Redesigning a nanobody against a Sphingomonadaceae GFA family protein

The target was a GFA family protein from Sphingomonadaceae: MIIASCHCGGVELELPRAPEEILQCNCSICRKSGFMGVYYRDGEVAVRGAVDGYVRSDMAEPPCMTMWRCKTCGILTHWTLLDEWPYADMPRPDRMGVNARLLDPALIEGLPVQHNDGASM

The starting binder was a nanobody of 123 residues: QVQLVESGGGLAKPGGSLRLSCVATGTIFSGATLGWYRQAPGKDRELVAEIFGRSSPIYADSVKGRFTISRDDAKNAVYLQMSDLKSEDTAVYYCNIFRFLIGDRGIRLDDYWGQGTRVTVSS

Computed backbone of the complex, before any changes:
Amino acid sequence: MIIASCHCGGVELELPRAPEEILQCNCSICRKSGFMGVYYRDGEVAVRGAVDGYVRSDMAEPPCMTMWRCKTCGILTHWTLLDEWPYADMPRPDRMGVNARLLDPALIEGLPVQHNDGASM
Amino acid sequence: QVQLVESGGGLAKPGGSLRLSCVATGTIFSGATLGWYRQAPGKDRELVAEIFGRSSPIYADSVKGRFTISRDDAKNAVYLQMSDLKSEDTAVYYCNIFRFLIGDRGIRLDDYWGQGTRVTVSS
């Protein structure tokens, strides 16, 4: 069991296992926020503490995901997909993302990095 | 381009065993869910087993305790070990790689399927 936290400690993420790779996206929100992705199944990560959500409004309609941040220090912690999935012609993925920057650097140092070209999608 | 090639299907007797293999080319397993599905004649395709990273595999109730999914990233392969086979396991078995990508303009699903390998369990 691994605990990741925001800067102030107000939000903690309990991870079921160490990440095995980093997914680095160059899309606008990842570029502007510094978010470094590690993926888990929906529901595998326990989140404790007060968070604010930003339903990402810049994607194709309708919106499908929320970016979450610590209510106190503003650190972007994780993203989730909406429970009410808006696309009838595709399945809702069983996925959520955690900001790897919140983990102990020793857990992420040397991990392979997959680069996703989200800016072109 | 991505290709998935299944092998290992065939005829088995009830109570027997088979091992299915799926070898992928043109992609890697990073960020992907690897799965086995099956489709019997006249029925919908159904999930048999899936694995994502090091998470616990997910199995259909009808195969729990009898089938085991595994992966070998060095060989770019995913396997299904089938034991205690039953007549209701008769189907075409498909390998699947599913990847979810989010970008600035939308969502892309990479949803790759093999051609399938036939399994027949006859009494």

The site had a charged side and a largely hydrophobic one. The binder's CDR1 and CDR2 loops met target Glu20, Glu21, Arg41 and Arg95. Its long CDR3 loop lay against target Met65, Trp79 and Leu81 and made hydrogen bonds to target Ser28 and Met121. Residues are numbered sequentially along each chain, without an antibody scheme.

Every gain, loss or tie described here was a computational estimate, as was every structure, and none was measured. Each mutant of the binder was built from and compared with the working design, the best one up to that point.

1. Thr33→Pro with Gly53→Ser ranked worse than the starting design. The threonine had hydrogen-bonded to target Arg95, whereas proline, with no polar side-chain group, only rested against it. The serine just grazed target Arg17 and Glu20. The binder also lost salt bridges to target Arg41 and Glu20, so a poorer match to the charged side was a plausible cause.

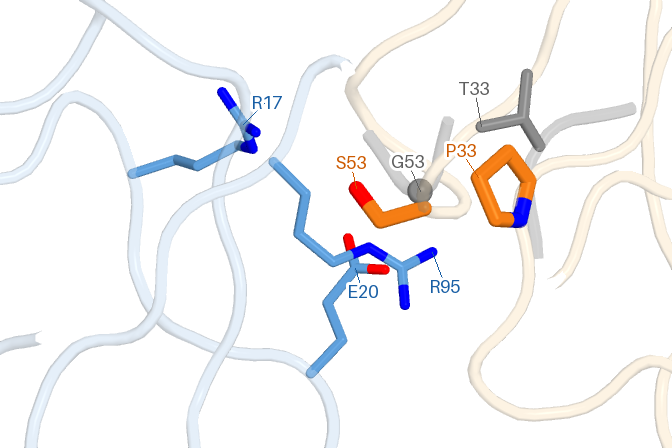
Thr33→Pro and Gly53→Ser are shown with old side chains in gray, new ones in orange, and target Arg17, Glu20 and Arg95 in blue. These views use one predicted model apiece and draw its polar contacts as dashes; a bond that most other predictions lack is treated as absent in the text.

2. Gly31→Tyr with Arg108→Trp left the ranking essentially unchanged. Tyrosine kept the backbone hydrogen bond to target Glu21, added others to the target's backbone, and lay against target Ile22, Leu23, Tyr39 and Gln114. Tryptophan touched target Met121, as arginine had. The contacts did not explain why these additions brought no gain, and the starting design stayed in place.

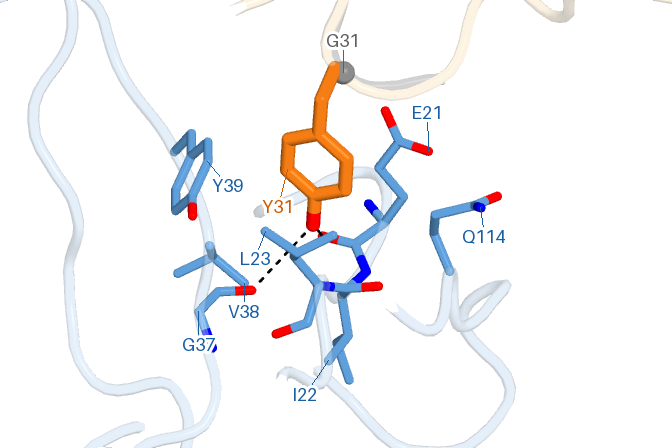
Gly31→Tyr is shown among target Glu21, Ile22, Leu23, Tyr39 and Gln114.

3. Predicted binding was weaker with Ser30→Asn and Ser55→Val. Binder Ser30 had hydrogen-bonded to target Glu21 and Gln114, but asparagine bonded only to the latter, through its backbone. Valine drew closer to target Arg17 and Glu20. Either losing a well-placed hydroxyl or setting a nonpolar group among charges could have been costly.

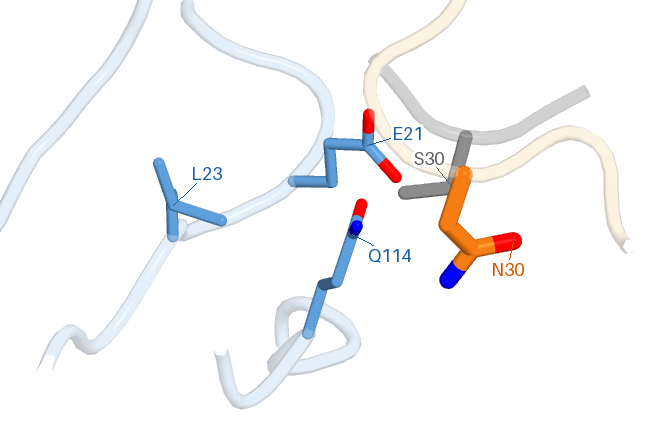
Ser30→Asn is shown beside target Glu21, Leu23 and Gln114.

4. The mutant carrying Gly53→Arg and Gly103→Phe ranked far worse. Both glycines had made little contact. Arginine now formed a salt bridge with target Glu21, and phenylalanine leaned on target Asp117, Gly118 and Met121. However, binder Ser30 and Gly31 lost their hydrogen bonds to that glutamate, suggesting that the added bulk displaced useful interactions.

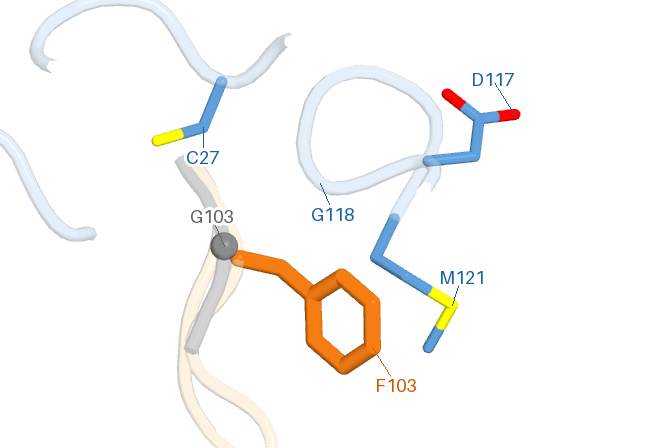
Gly103→Phe is shown with target Cys27, Asp117, Gly118 and Met121.

5. Ser30→Lys with Asp104→Pro made predicted binding much weaker. The aspartate had hydrogen-bonded to target Ser28 and Gly118 and paired with target Arg56, while the serine had bonded to target Glu21 and Gln114. This mutant could not be placed reliably on the target, so its contacts were unknown. Proline lacks both a carboxylate and a backbone NH, which may have mattered, but the lysine could have contributed too.

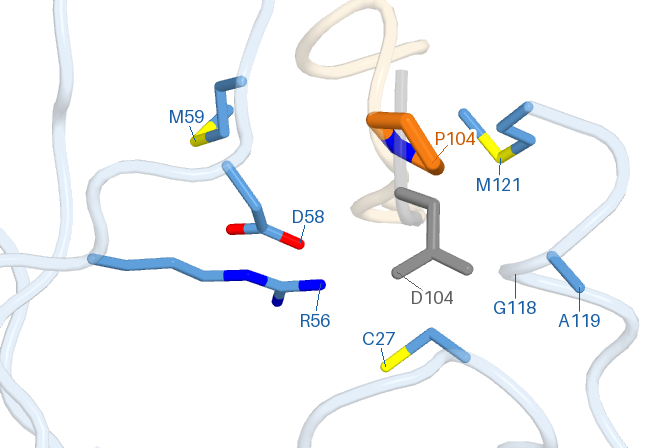
Asp104→Pro is shown with target Cys27, Arg56, Asp58 and Gly118.

6. Ile102→Trp with Leu109→Glu ranked better. Isoleucine had touched target Met59, Met65 and Trp79. Tryptophan kept these, reached target Cys27, Cys30 and Arg56, and hydrogen-bonded to target Tyr39. Glutamate retained the leucine's contact with target Met90 and added Pro91. The broad indole ring probably filled this sulfur-rich pocket more completely, though neither replacement was tested alone. Both entered the working design.

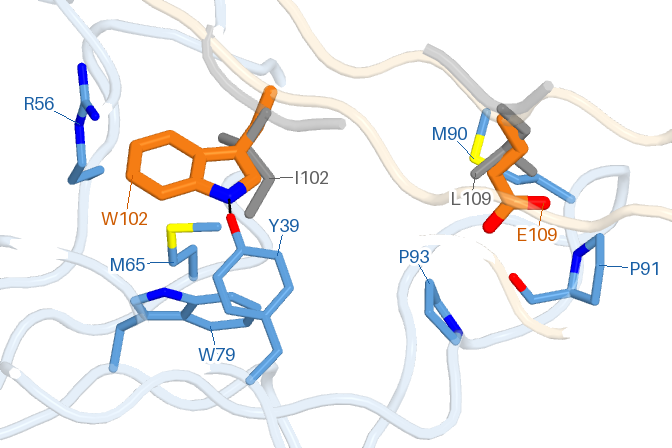
Ile102→Trp and Leu109→Glu are shown with target Tyr39, Arg56, Met65, Trp79, Met90 and Pro91.

7. With Gly31→Lys and Ile51→Phe, the ranking was worse. Lysine lay along target Leu23 and Gln114, but binder positions 30 and 31 both lost their hydrogen bonds to target Glu21, a likely cost. The isoleucine had only brushed target Arg41, and phenylalanine found no lasting partner on the target.

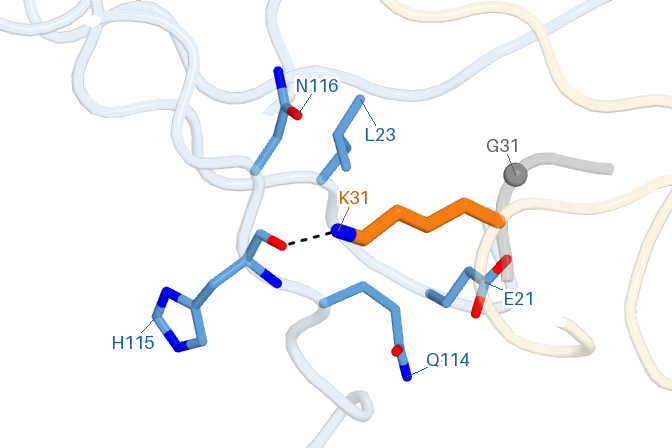
Gly31→Lys is shown near target Glu21, Leu23 and Gln114.

8. Predicted binding was stronger with Gly31→Phe and Thr33→Gln. Phenylalanine preserved the backbone hydrogen bond to target Glu21 while covering target Ile22, Leu23, Tyr39 and Gln114. Glutamine hydrogen-bonded to target Arg95, as threonine had. Burying that partly hydrophobic patch may have helped, but the similar tyrosine in mutant 2 had accompanied a tie, so the ring could not take sole credit. Both replacements were carried forward.

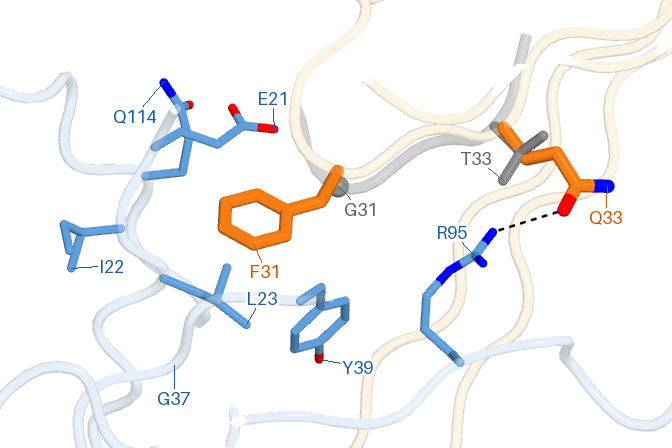
Gly31→Phe and Thr33→Gln are shown with target Glu21, Leu23, Tyr39, Arg95 and Gln114.

9. Phe31→Leu with Leu101→Val ranked far worse. At binder position 31, leucine no longer reached target Ile22 or Gln114. At 101, valine stayed against target Asn116 but traded target Leu23 for Met121. Binder Gln33 also lost its hydrogen bond to target Arg95. The smaller side chains seemed to leave the patch around target Leu23 poorly covered.

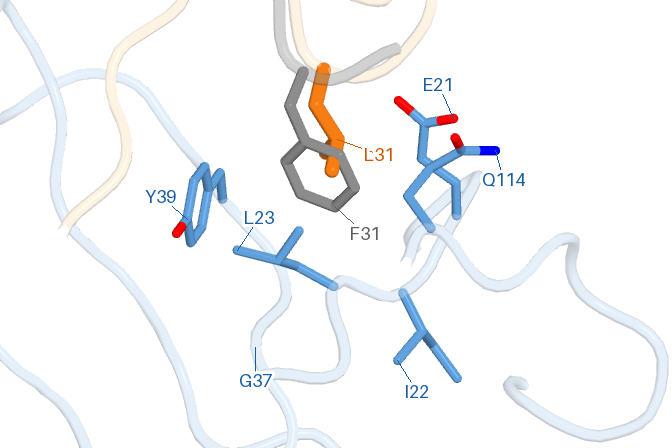
Phe31→Leu is shown among target Glu21, Ile22, Leu23, Tyr39 and Gln114.

10. At the same positions, Phe31→Thr and Leu101→Gln gave much weaker predicted binding. Threonine hydrogen-bonded to target Gln114 but lost the phenylalanine's contacts with target Glu21 and Ile22. Glutamine hydrogen-bonded to target Asn116 but left target Leu23. New polar bonds apparently did not make up for the lost hydrophobic cover.

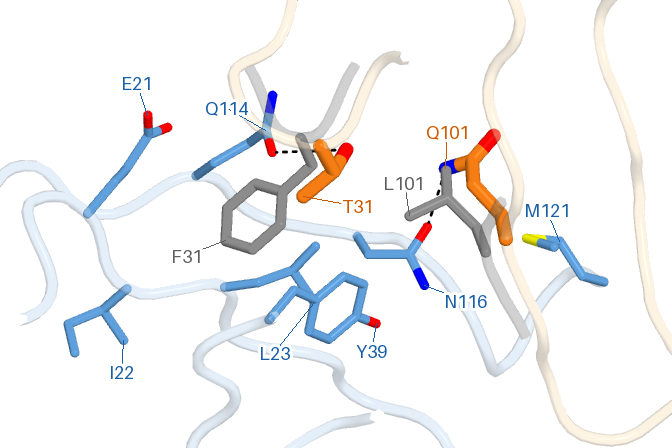
Phe31→Thr and Leu101→Gln are shown with target Leu23, Tyr39, Gln114, Asn116 and Met121.

11. The mutant carrying Pro57→Thr and Leu101→Phe ranked better. Phenylalanine met the same target residues as leucine, Leu23 and Asn116, and threonine, like proline, hardly reached target Arg41. Next door, binder Ser56 gained a hydrogen bond to that arginine. A broader ring at 101 or a freer backbone at 57 could have been responsible, and the working design took on both.

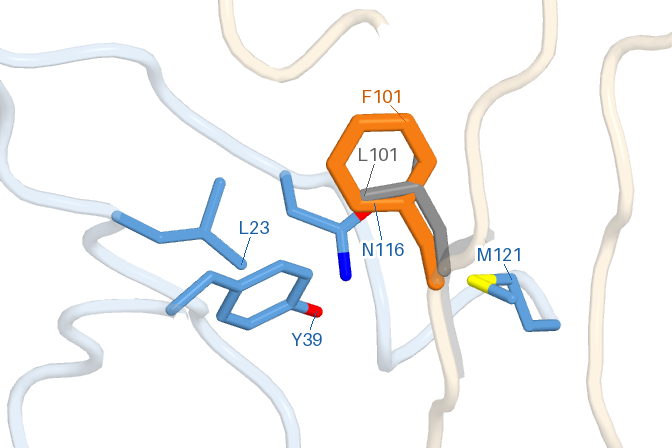
Leu101→Phe is shown beside target Leu23, Tyr39, Asn116 and Met121.

12. Trp102→Ala with Asp104→Phe weakened predicted binding. In the working design, tryptophan touched target Cys27, Cys30, Met65, Met67 and Trp79, of which alanine reached only Met65. Phenylalanine kept the backbone bond to target Gly118 but lost the aspartate's hydrogen bonds to target Ser28 and Arg56. An emptied pocket and a missing polar anchor were both plausible causes.

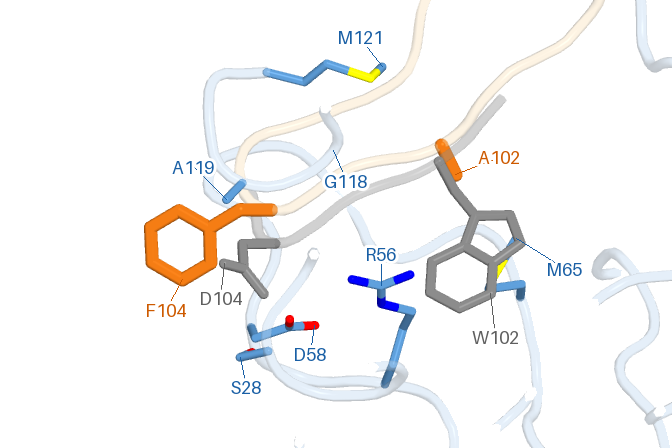
Trp102→Ala and Asp104→Phe are shown with target Ser28, Arg56, Met65 and Gly118.

13. Gly53→Ile with Arg54→Lys ranked worse. Isoleucine pressed against target Arg17 and Glu20, charged neighbours for a nonpolar group. Lysine barely reached that glutamate, which the arginine had held through packing and a backbone hydrogen bond. Binder Ser30 also lost its bonds to target Glu21 and Gln114, so the disturbance appeared to spread into CDR1.

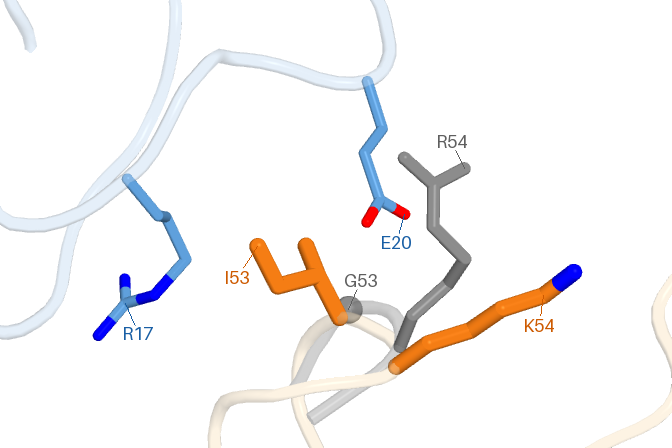
Gly53→Ile and Arg54→Lys are shown next to target Arg17 and Glu20.

14. Predicted binding was far weaker with Gly53→Lys and Phe98→Ile. Lysine added a salt bridge to target Glu21. However, the phenylalanine had rested on target Pro91 and Pro93, and isoleucine made no consistent contact. Binder Phe100 also lost its hold on target Tyr39 and Trp79, suggesting that the ring at 98 had helped to seat CDR3.

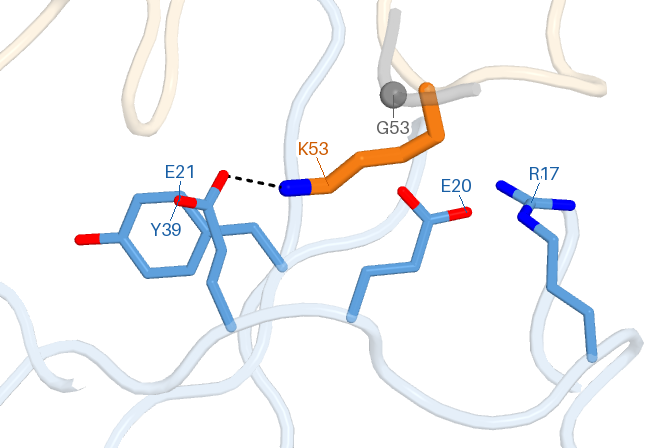
Gly53→Lys is shown with target Arg17, Glu20, Glu21 and Tyr39.

15. Pairing Gly53→Arg with Arg54→Lys produced a worse ranking. Both new side chains lay against target Glu20, and binder position 54 kept its backbone hydrogen bond there. The contacts offered no clear explanation for the decline.

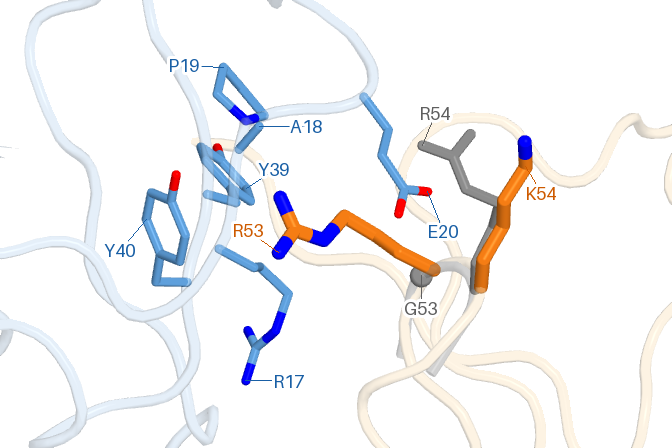
Gly53→Arg and Arg54→Lys are shown near target Arg17, Glu20, Tyr39 and Tyr40.

16. Phe100→Ile with Arg105→Leu gave weaker predicted binding. Isoleucine still touched target Pro93, but lost the ring's contacts with target Trp79 and Leu81 and the backbone bond to target Tyr39. Leucine kept the arginine's backbone bond to target Met121 but not the one to Ala60. Binder Trp102 also shifted away from the target's Cys27 and Cys30, hinting that these CDR3 residues fitted as a unit.

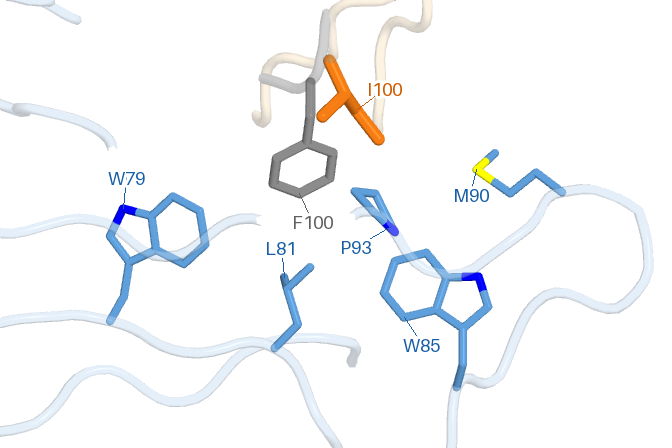
Phe100→Ile is shown among target Trp79, Leu81, Trp85, Met90 and Pro93.

17. Ser56→Glu with Phe100→Arg ranked far worse. Where serine had hydrogen-bonded to target Arg41, glutamate formed salt bridges with target Arg17, Arg41 and Arg95, though close to the like-charged target Glu44. Arginine left the phenylalanine's partners, target Trp79 and Leu81, for target Met90 and Pro91, and binder Ser30 lost its hydrogen bonds. The new charge pairs apparently could not offset these losses.

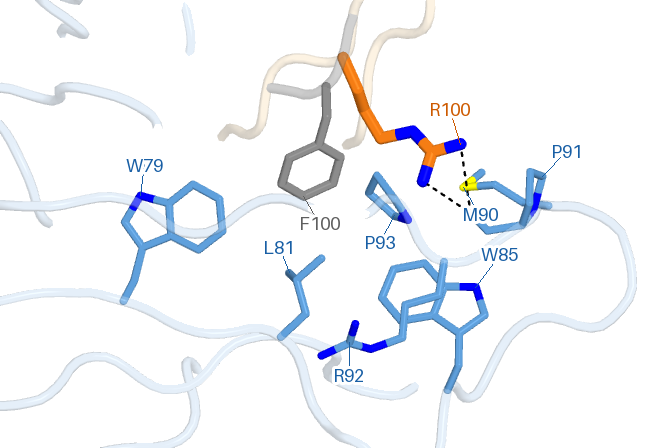
Phe100→Arg is shown with target Trp79, Leu81, Met90, Pro91 and Pro93.

The best design overall was mutant 11, which carried Gly31→Phe, Thr33→Gln, Pro57→Thr, Leu101→Phe, Ile102→Trp and Leu109→Glu. It ranked far better than the start, and its interface was predicted with confidence.

Its sequence was: QVQLVESGGGLAKPGGSLRLSCVATGTIFSFAQLGWYRQAPGKDRELVAEIFGRSSTIYADSVKGRFTISRDDAKNAVYLQMSDLKSEDTAVYYCNIFRFFWGDRGIREDDYWGQGTRVTVSS

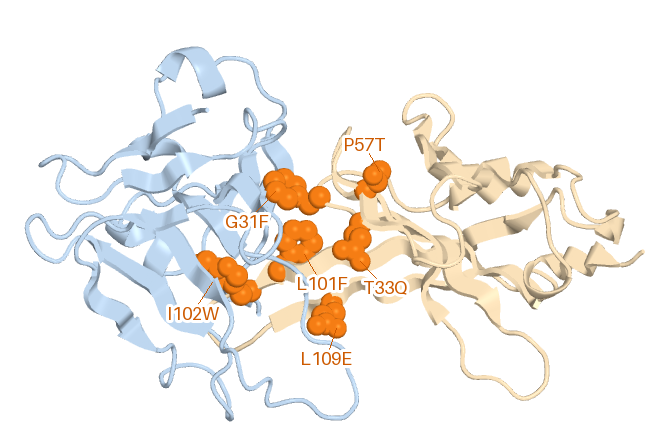
The final complex is shown with the target in pale blue, the binder in pale orange, and side chains that differ from the start as orange spheres.

Because replacements always came in pairs, the preferences of single positions remained inferences. Above all, the predictions favored aromatic side chains on the target's hydrophobic surfaces. Binder Phe31 and Phe101 covered the patch around target Leu23, and binder Trp102 filled the pocket lined by target Cys27, Cys30, Met65 and Trp79. Binder Phe98 and Phe100 together spanned target Trp79, Leu81, Pro91 and Pro93.

Around those rings, the favored designs kept well-placed polar groups: binder Ser30 for target Glu21 and Gln114, a hydrogen-bonding side chain at binder position 33 for target Arg95, binder Glu50 and Ser56 for target Arg41, and binder Asp104 for target Ser28. They also kept binder Gly53, since every mutant that replaced it ranked worse. The predictions disfavored shrinking the aromatic residues, making them polar or charged, and gaining new salt bridges at the expense of existing packing and hydrogen bonds.